Nanobody design against GDP-mannose mannosyl hydrolase

The target is a bacterial GDP-mannose mannosyl hydrolase, with the sequence: MCSYILYENPVVGVAAVVANDRGQILLGRRNGSYRGLWCIPCGYVEYDEDVCEAIVREYKEETNLDIRLKGVFSVQSNFHNPETHTVGIWFKAEVTGGELMAQADLDQVGYFALDDLPPLAFPTDAKVIEELKDVCSKNKK

The starting nanobody, numbered sequentially rather than by an antibody scheme, is: QVQLVESGGGLVQAGGSLRLSCAASGFTSSPVPNYWYRQAPGKEREWVAAIGTSGSRKEYADSVKGRFTISRDNAKNTVYLQMNSLKPEDTAVYYCYVYLGRSYWGQGTQVTVSA

This is the structural model for those sequences.
């Protein structure tokens, strides 16, 4: 008898690293889950949604910024929440429009130096930021 | 290598206060955000309080806001958790946590609040 196998798959998340001219990255303070802790703005990919479209949509919803993707920077597994494991894709991106405003799942937004961080919600964001520091020290940018 | 050592736990009556310390060693870089978690018997570990790199940004779980205060002394590589107006539901092992290349947890300090 053939049986249907139901897999417990991780949720796919997307995030975008946006930096200003001073090399500070944009972070947002969460107002729902992990309330009060900061993250690289992110969201979930919907079942029928392209990952690149997902992060552009999420970024607009959360920060009111329009972005252009510059490629994948990092892919990480996140096991921080035992009820919801994710695979996250962090893109590099640049702002192409909009005016910065905390919206939806965020109640504050701002640019932070990579060595002067607020408390972060996710160890995966901390790892991505360490990777950004490593690239900056090698490339002098 | 990074090591985290918690201290200051103990037995206290409801309404009392305790001050926890987390002393860090093995750092070769600038300070990083620091976190307090707790785990009661039979429950999942939960976040309690967090402090940013400089100490100016502090965040608290709703269950402890107004009662707990986090602070840090970067010259001593130490983070503190001042716990006031303690309740029996605050009874737990309290853990210090940082991410620096990987996750580091202290071994924990027991806080027991009697009715």
């Amino acid at each position: 008898m053939c049986s249907y196998i139901l897999y417990e798959n991780p949720v796919v998340g997307v995030a975008a690293v946006v930096a200003n001219d001073r090399g500070q990255i944009l972070l947002g303070r969460r107002n729902g889950s992990y309330r009060g802790l900061w993250c690289i703005p992110c969201g979930y990919v919907e079942y029928d949604e392209d990952v690149c479209e997902a992060i552009v949509r999420e970024y607009k919803e959360e920060t009111n910024l329009d972005i252009r993707l510059k490629g994948v920077f990092s892919v990480q597994s996140n096991f921080h929440n035992p009820e919801t494991h994710t695979v996250g894709i962090w893109f590099k991106a640049e702002v192409t429009g909009g005016e910065l405003m905390a919206q939806a799942d965020l109640d504050q937004v701002g640019y932070f130096a990579l060595d002067d961080l607020p408390p972060l919600a996710f160890p995966t964001d901390a790892k991505v930021i360490e990777e950004l520091k490593d690239v900056c020290s090698k490339n002098k940018k | 290598q990074v090591q985290l050592v918690e201290s200051g736990g103990g037995l206290v009556q409801a309404g009392g206060s305790l001050r926890l310390s987390c002393a860090a060693s093995g750092f070769t870089s600038s300070p990083v955000p620091n976190y307090w978690y707790r785990q009661a018997p039979g429950k999942e570990r939960e976040w309690v309080a967090a402090i940013g790199t400089s100490g100016s940004r502090k965040e608290y779980a709703d269950s402890v806001k107004g009662r707990f205060t986090i602070s840090r002394d970067n010259a001593k590589n130490t983070v503190y958790l001042q716990m006031n107006s303690l309740k029996p539901e605050d009874t737990a092992v309290y853990y210090c946590y940082v991410y620096l290349g990987r996750s580091y947890w202290g071994q924990g300090t027991q806080v027991t609040v009697s009715a």

Every structure and effect on binding described here comes from computation, not experiment.

Round 1 combines R57N, E59D and L100F. In the starting design, the first reference, binder Arg57 lies against target Phe112 and Pro118, while binder Glu59 forms a salt bridge with target Arg29 and touches Gly36. Binder Leu100 grazes target Glu130. The variant likely binds much more loosely than the reference and is dropped. No reliable complex emerges. The shorter side chains at 57 and 59 may fall short of their partners, but no replacement can be blamed individually.

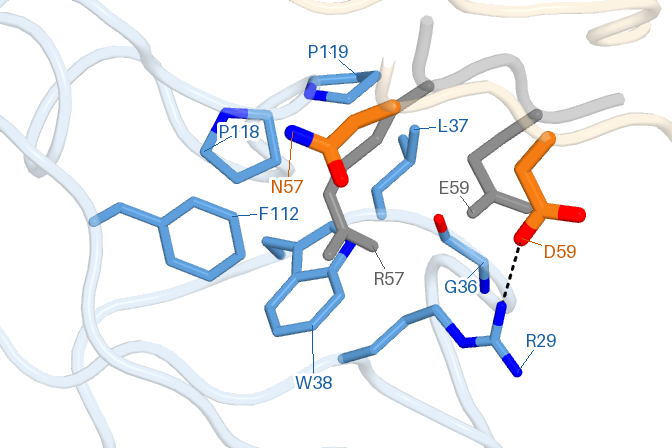
R57N and E59D near target Arg29, Phe112 and Pro118, with old side chains gray, new ones orange and target residues blue. In every panel, a dashed line is a polar contact in that particular model; only those that persist from model to model count as bonds in the text.

Round 2 brings I51P, T53Q and Y97T. Binder Thr53, in CDR2, rests on target Asp116 and hydrogen-bonds to the Leu117 backbone. Binder Ile51 and Tyr97 only brush target Pro119 and Pro123, respectively. These replacements may make the binder far less potent, and none is kept. The model cannot place it with confidence. Proline might distort the approach to CDR2, or glutamine might be too long for position 53.

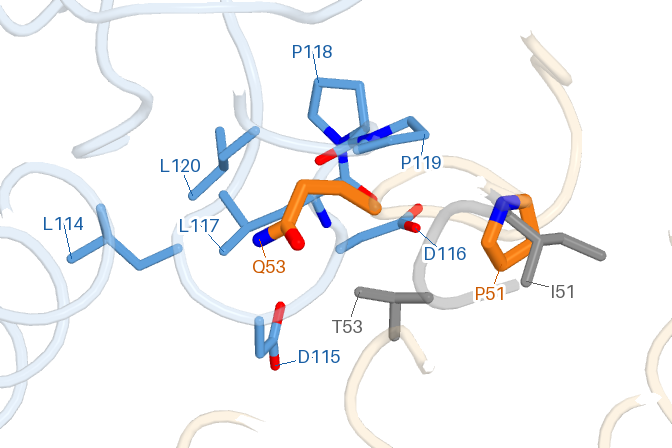
T53Q and I51P laid onto the earlier pose, beside target Asp116, Leu117 and Pro119.

Round 3 pairs G52K with R57I. Binder Gly52 skims the target loop from Leu117 to Pro119, and binder Arg57 covers target Phe112 and Pro118. Predicted binding strength shrinks sharply, so the reference stands. There is no dependable pose to inspect, but a glycine this close to the target plausibly leaves no room for lysine.

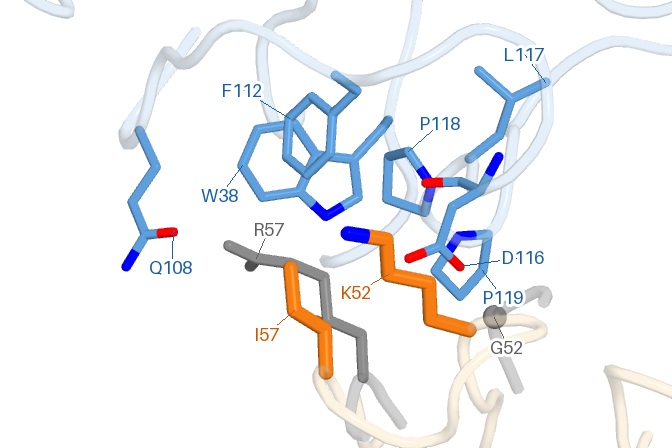
G52K and R57I beside target Phe112, Leu117, Pro118 and Pro119.

Round 4 tries T53S and S54P. Binder Thr53 bonds to the backbone of target Leu117, and binder Ser54 has marginal contact with target Asp116. The pair is predicted to impair binding severely and is discarded. No convincing pose is found, which leaves the cause unexplained.

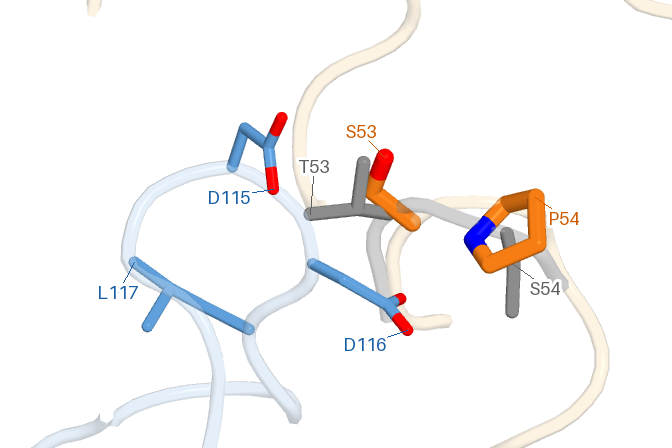
T53S and S54P next to target Asp115, Asp116 and Leu117.

Round 5 makes one replacement, S54L, at the binder serine that grazes target Asp116. The binder is likely tighter and becomes the reference. Leu54 now rests against that aspartate, and binder Thr53 reaches target Asp115. Binder Glu59 adds a hydrogen bond to target Trp38 and contact with Pro119. The larger nonpolar side chain probably helps seat CDR2 on the target loop.

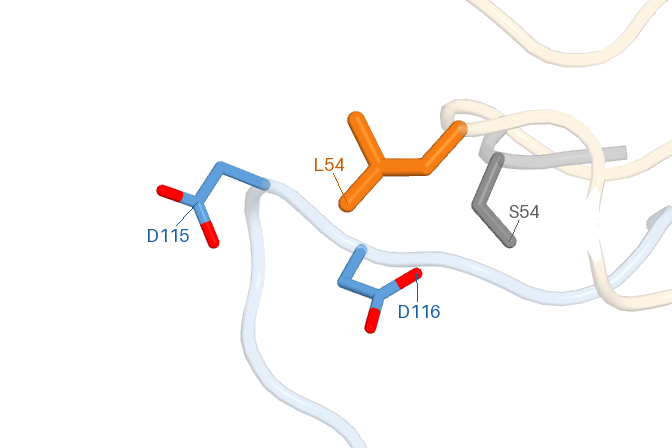
S54L beside target Asp115 and Asp116.

Round 6 combines L54P, R57I and L100R. Binder Leu54 leans on target Asp116, with which binder Arg57 now has a salt bridge alongside its Phe112 and Pro118 contacts. Binder Leu100 is at the fringe of target Glu130. The variant is expected to be about as potent as the reference, which stays. Contact with target Asp116 thins, but binder Ile57 covers target Phe112, Pro118 and Pro119, perhaps compensating. Binder Arg100 remains peripheral. Since Pro54 and Ile57 are tolerated here, neither is an obvious sole cause of the earlier losses, which casts suspicion on G52K in round 3.

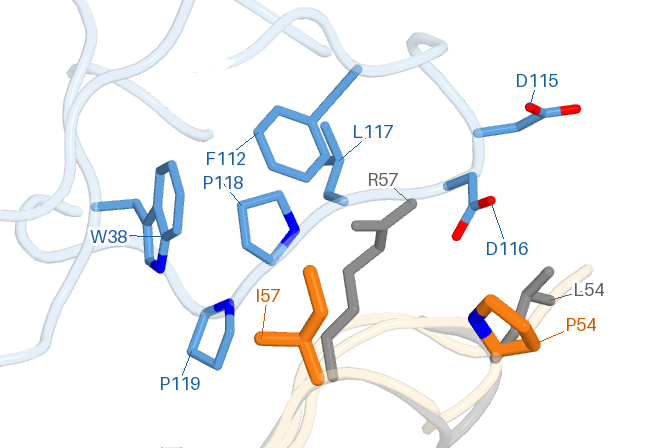
R57I and L54P near target Phe112, Asp116, Pro118 and Pro119.

Round 7 introduces R57L and S103I. Binder Arg57 spans target Phe112, Pro118 and Asp116, and binder Ser103, in CDR3, just reaches target Pro123. Computed binding strength falls steeply, and both replacements are dropped. Leu57 keeps the nonpolar contacts without the salt bridge, and Ile103 settles on target Pro123. These contacts do not explain the loss, since Ile57 also lacked the salt bridge.

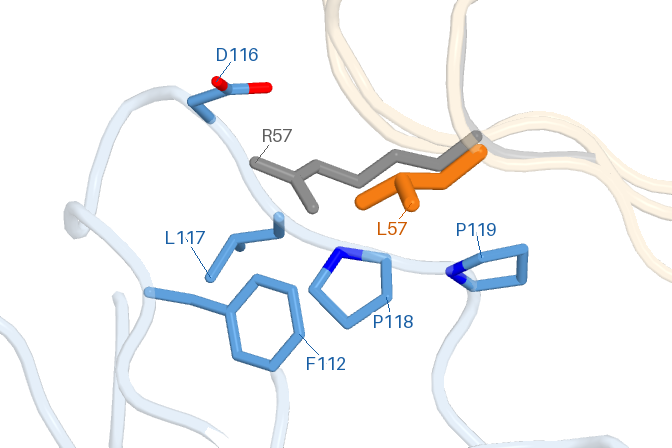
R57L beside target Phe112, Asp116 and Pro118.

Round 8 pairs P31T with L100Y. Binder Pro31, in CDR1, has no steady partner, and binder Leu100 brushes target Glu130. The pair improves predicted binding and enters the reference. Thr31 and Tyr100 only graze target Lys133 and Glu130, respectively. Binder Thr53 trades its packing on target Asp115 and Asp116 for a hydrogen bond to the Asp115 backbone. The benefit may be indirect, through loop shape, and cannot be assigned to either replacement.

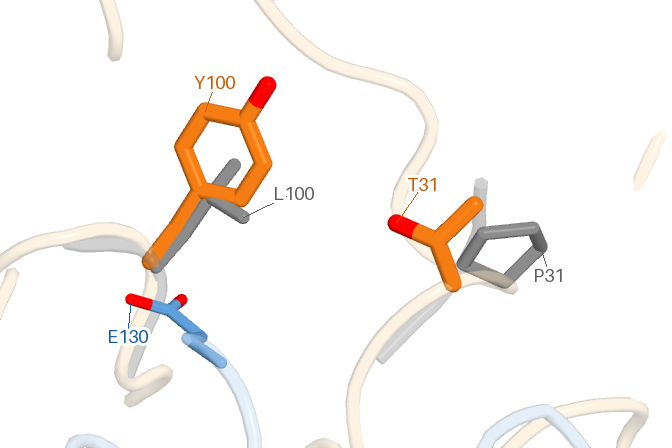
L100Y and P31T, with target Glu130.

Round 9 tests T53Q, L54Y and Y99I. Binder Thr53 and Leu54 hold the target loop from Asp115 to Leu117, while binder Tyr99 lies along a target helix at Pro123, Ala126, Lys127 and Glu130. The variant is likely much looser and is set aside. It docks differently, with Gln53 and Tyr54 at the target's Glu99, and the binder's Ile99 on target Trp38, Gly110 and Phe112. Enlarging the CDR2 residues while removing the ring from the helix probably undoes the original fit.

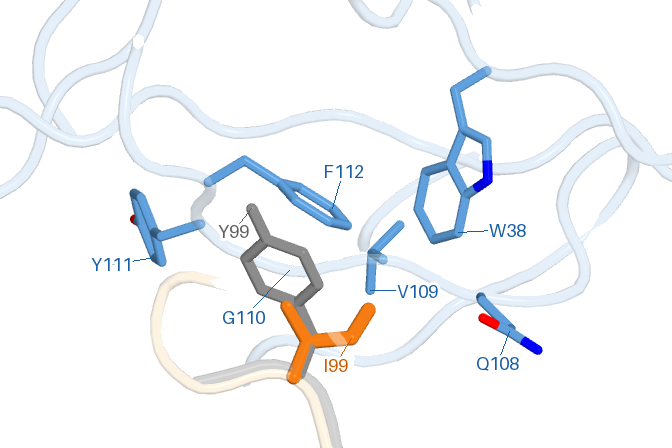
Y99I with the old binder laid onto the new pose, near target Trp38, Gly110 and Phe112.

Round 10 brings T53V, Y100H and S103E. Binder Thr53 bonds to the backbone of target Asp115 and Leu117, and binder Tyr100 and Ser103 lightly touch target Glu130 and Pro123, respectively. Predicted potency is about equal, so the reference is unchanged. Val53 loses the hydroxyl's bonds but packs against target Asp116 and Leu117, keeping the main-chain bond to Leu117. His100 stays marginal, Glu103 rests on target Pro123, and binder Arg57 lets go of target Asp116. Gains and losses may cancel.

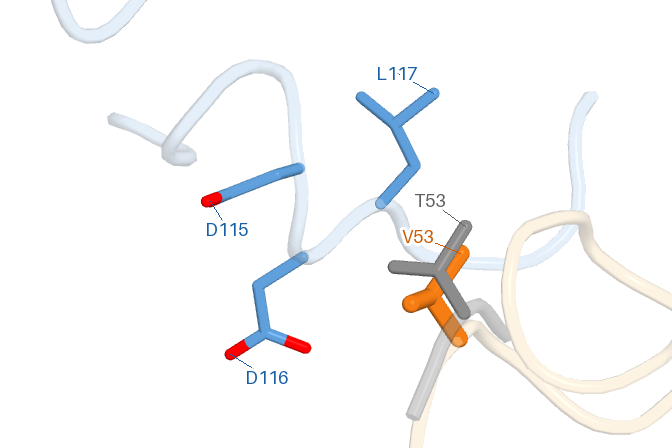
T53V against target Asp115, Asp116 and Leu117.

Round 11 combines G52V, E59S and Y99A. Binder Gly52 skims the target loop, binder Glu59 bonds with target Arg29 and Trp38, and binder Tyr99 covers the target helix. Predicted binding weakens greatly, and nothing is carried forward. No trustworthy complex forms. Crowding at 52, the lost charge at 59 and the lost ring at 99 could each contribute.

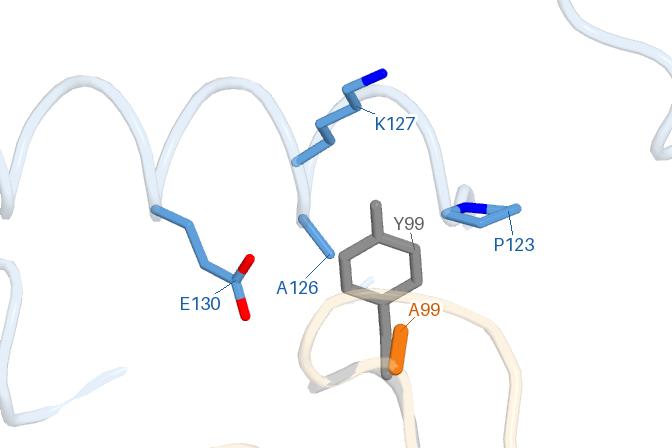
Y99A laid onto the earlier pose, facing target Pro123, Ala126, Lys127 and Glu130.

Round 12 makes P33H alone, at a binder proline that sits against target Pro119. It is predicted to impair binding badly and is not kept. His33 touches target Leu117 through Pro119 and bonds to the backbone of Leu117 and Pro118, but binder Thr53 loses its hydrogen bonds to that loop. The larger ring appears to displace CDR2, so its new contacts cost more than they bring.

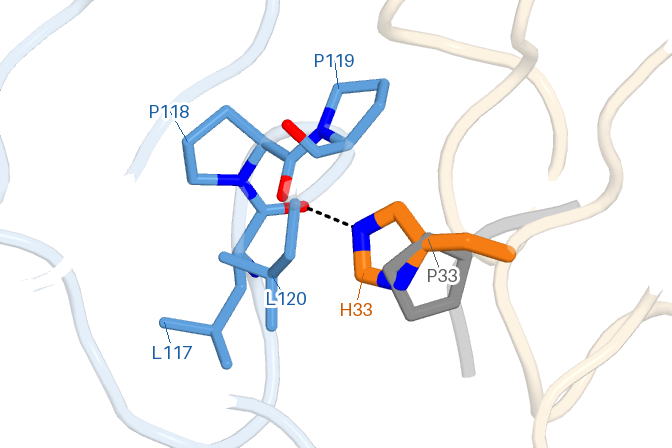
P33H against target Leu117, Pro118 and Pro119.

Round 13 pairs Y35K with G52H. Binder Tyr35 lies on target Pro119 and Leu120 and bonds to the Leu120 backbone, with binder Gly52 close to the same loop. Binding is likely far looser, and the reference stays. The model finds no reliable placement. Lysine is probably a poor substitute for a ring on this nonpolar patch, and histidine may crowd position 52.

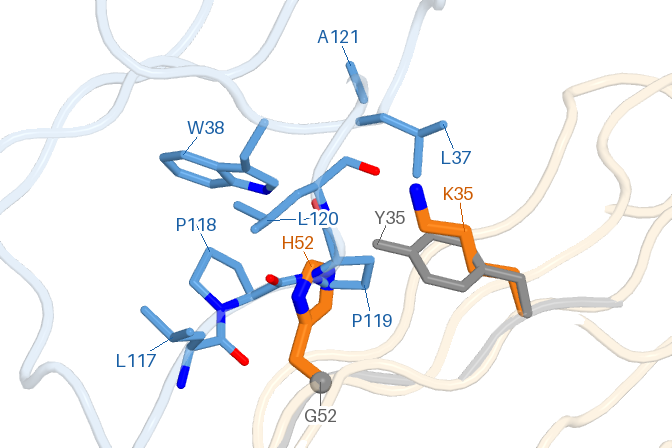
Y35K and G52H laid onto the earlier pose, near target Leu117, Pro119 and Leu120.

Round 14 tries T53S, G55S and S103E. Binder Thr53 bonds to the backbone of target Asp115 and Leu117, binder Gly55 has no steady contact, and binder Ser103 brushes target Pro123. The replacements may make the binder more potent, and all three join the reference. Ser53 preserves the threonine's bonds, Ser55 bonds to target Asp116 through both backbone and side chain, and Glu103 rests on target Pro123. Binder Arg57 leaves target Asp116 and gains contact with Trp38. The bonds from Ser55 are a plausible source of the gain, though no variant isolates them.

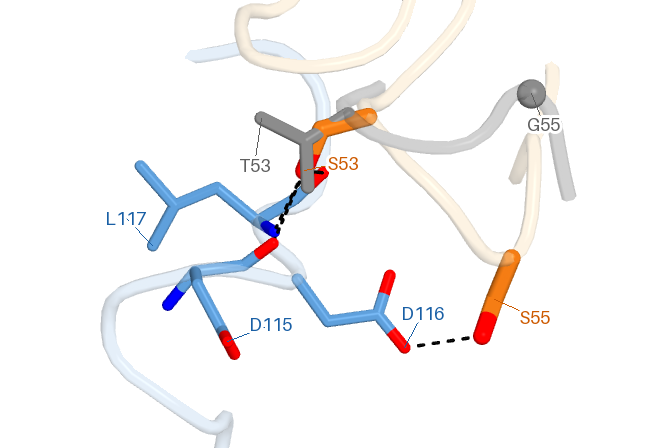
T53S and G55S beside target Asp115, Asp116 and Leu117.

Round 15 makes S29L, at a binder CDR1 position with no steady target contact. Predicted binding strength holds at about the same level, and the replacement is not adopted. Leu29 finds no partner either, which probably accounts for its lack of effect.

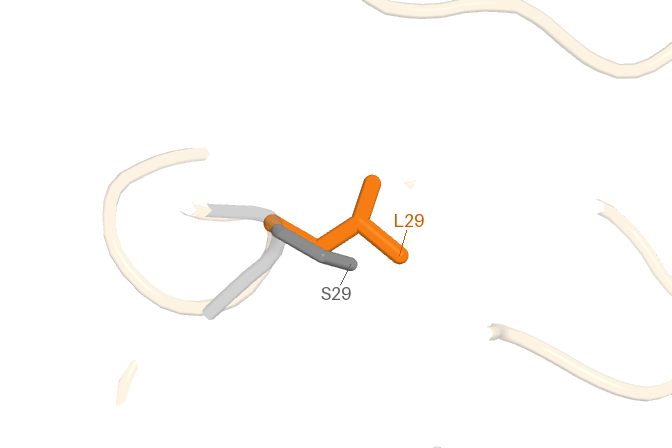
S29L, with no target residue close enough to be drawn.

Round 16 combines S53T, L54S and E103D. Binder Ser53 and Leu54 hold target Asp115 through Leu117, and binder Glu103 lies on target Pro123. The set impairs predicted binding and is dropped. Thr53 bonds only to target Leu117, while Ser54 and Asp103 hardly reach their partners. Binder Ser55 loses its side-chain bond to target Asp116, and binder Trp47 leaves target Gly36. The shorter side chains at 54 and 103 probably loosen the fit.

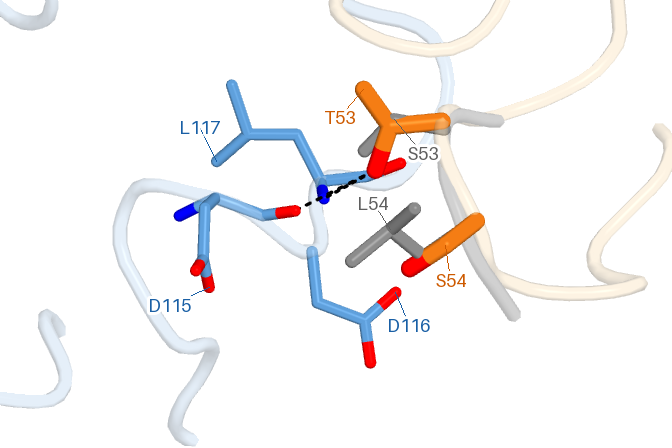
S53T and L54S beside target Asp115, Asp116 and Leu117.

Round 17 pairs G52D with S53N. Binder Gly52 skims target Leu117 through Pro119, and binder Ser53 bonds to the backbone of target Asp115 and Leu117. The variant is likely much looser and is discarded. It has no confident placement. Both positions may lack room, and aspartate adds negative charge near an already acidic target loop.

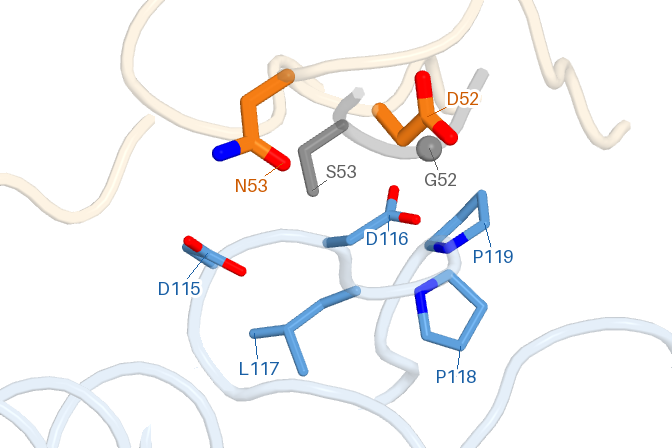
S53N and G52D along the target loop from Asp115 to Pro119.

The best design comes from round 14 and carries P31T, T53S, S54L, G55S, L100Y and S103E. It has a confidently modelled interface and is predicted to bind far better than the start. Its sequence is: QVQLVESGGGLVQAGGSLRLSCAASGFTSSTVPNYWYRQAPGKEREWVAAIGSLSSRKEYADSVKGRFTISRDNAKNTVYLQMNSLKPEDTAVYYCYVYYGREYWGQGTQVTVSA

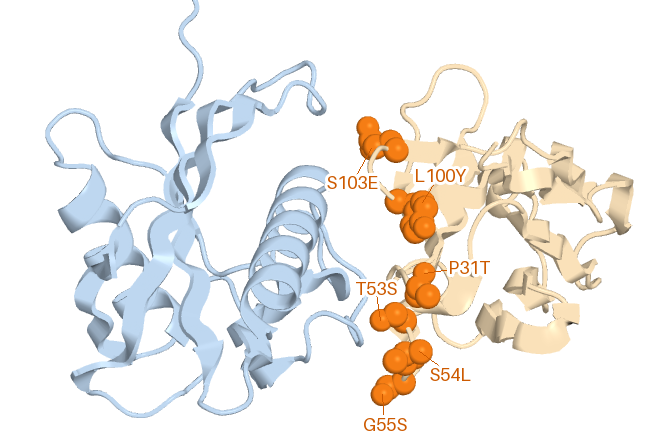
The final complex, with the target pale blue, the binder pale orange and side chains that differ from the start as orange spheres.

The predictions favor a binder that closely follows the target loop from Asp115 to Leu120. On the binder, that means compact Pro33 and aromatic Tyr35 against target Pro119, and a small residue at 53, preferably with a hydroxyl, that keeps the main-chain bond to target Leu117. Leucine at 54 and serine at 55 suit target Asp116. Binder position 57 covers target Phe112 and Pro118, and its salt bridge appears dispensable.

On one flank, the favored design pairs binder Glu59 and Asp62 with target Arg29 and Arg35, respectively, and lays binder Trp47 on target Gly36 and Leu37. On the other, binder Tyr99, the Gly101 backbone and Glu103 meet the helix from target Pro123 to Glu130. Binder positions 29 and 100 look more permissive.

The clearest thing to avoid is histidine at binder position 33. The predictions also disfavor every variant that replaces binder Gly52, puts glutamine or asparagine at 53, or gives up Tyr35, Glu59 or Tyr99, although those replacements only occur in combination with others.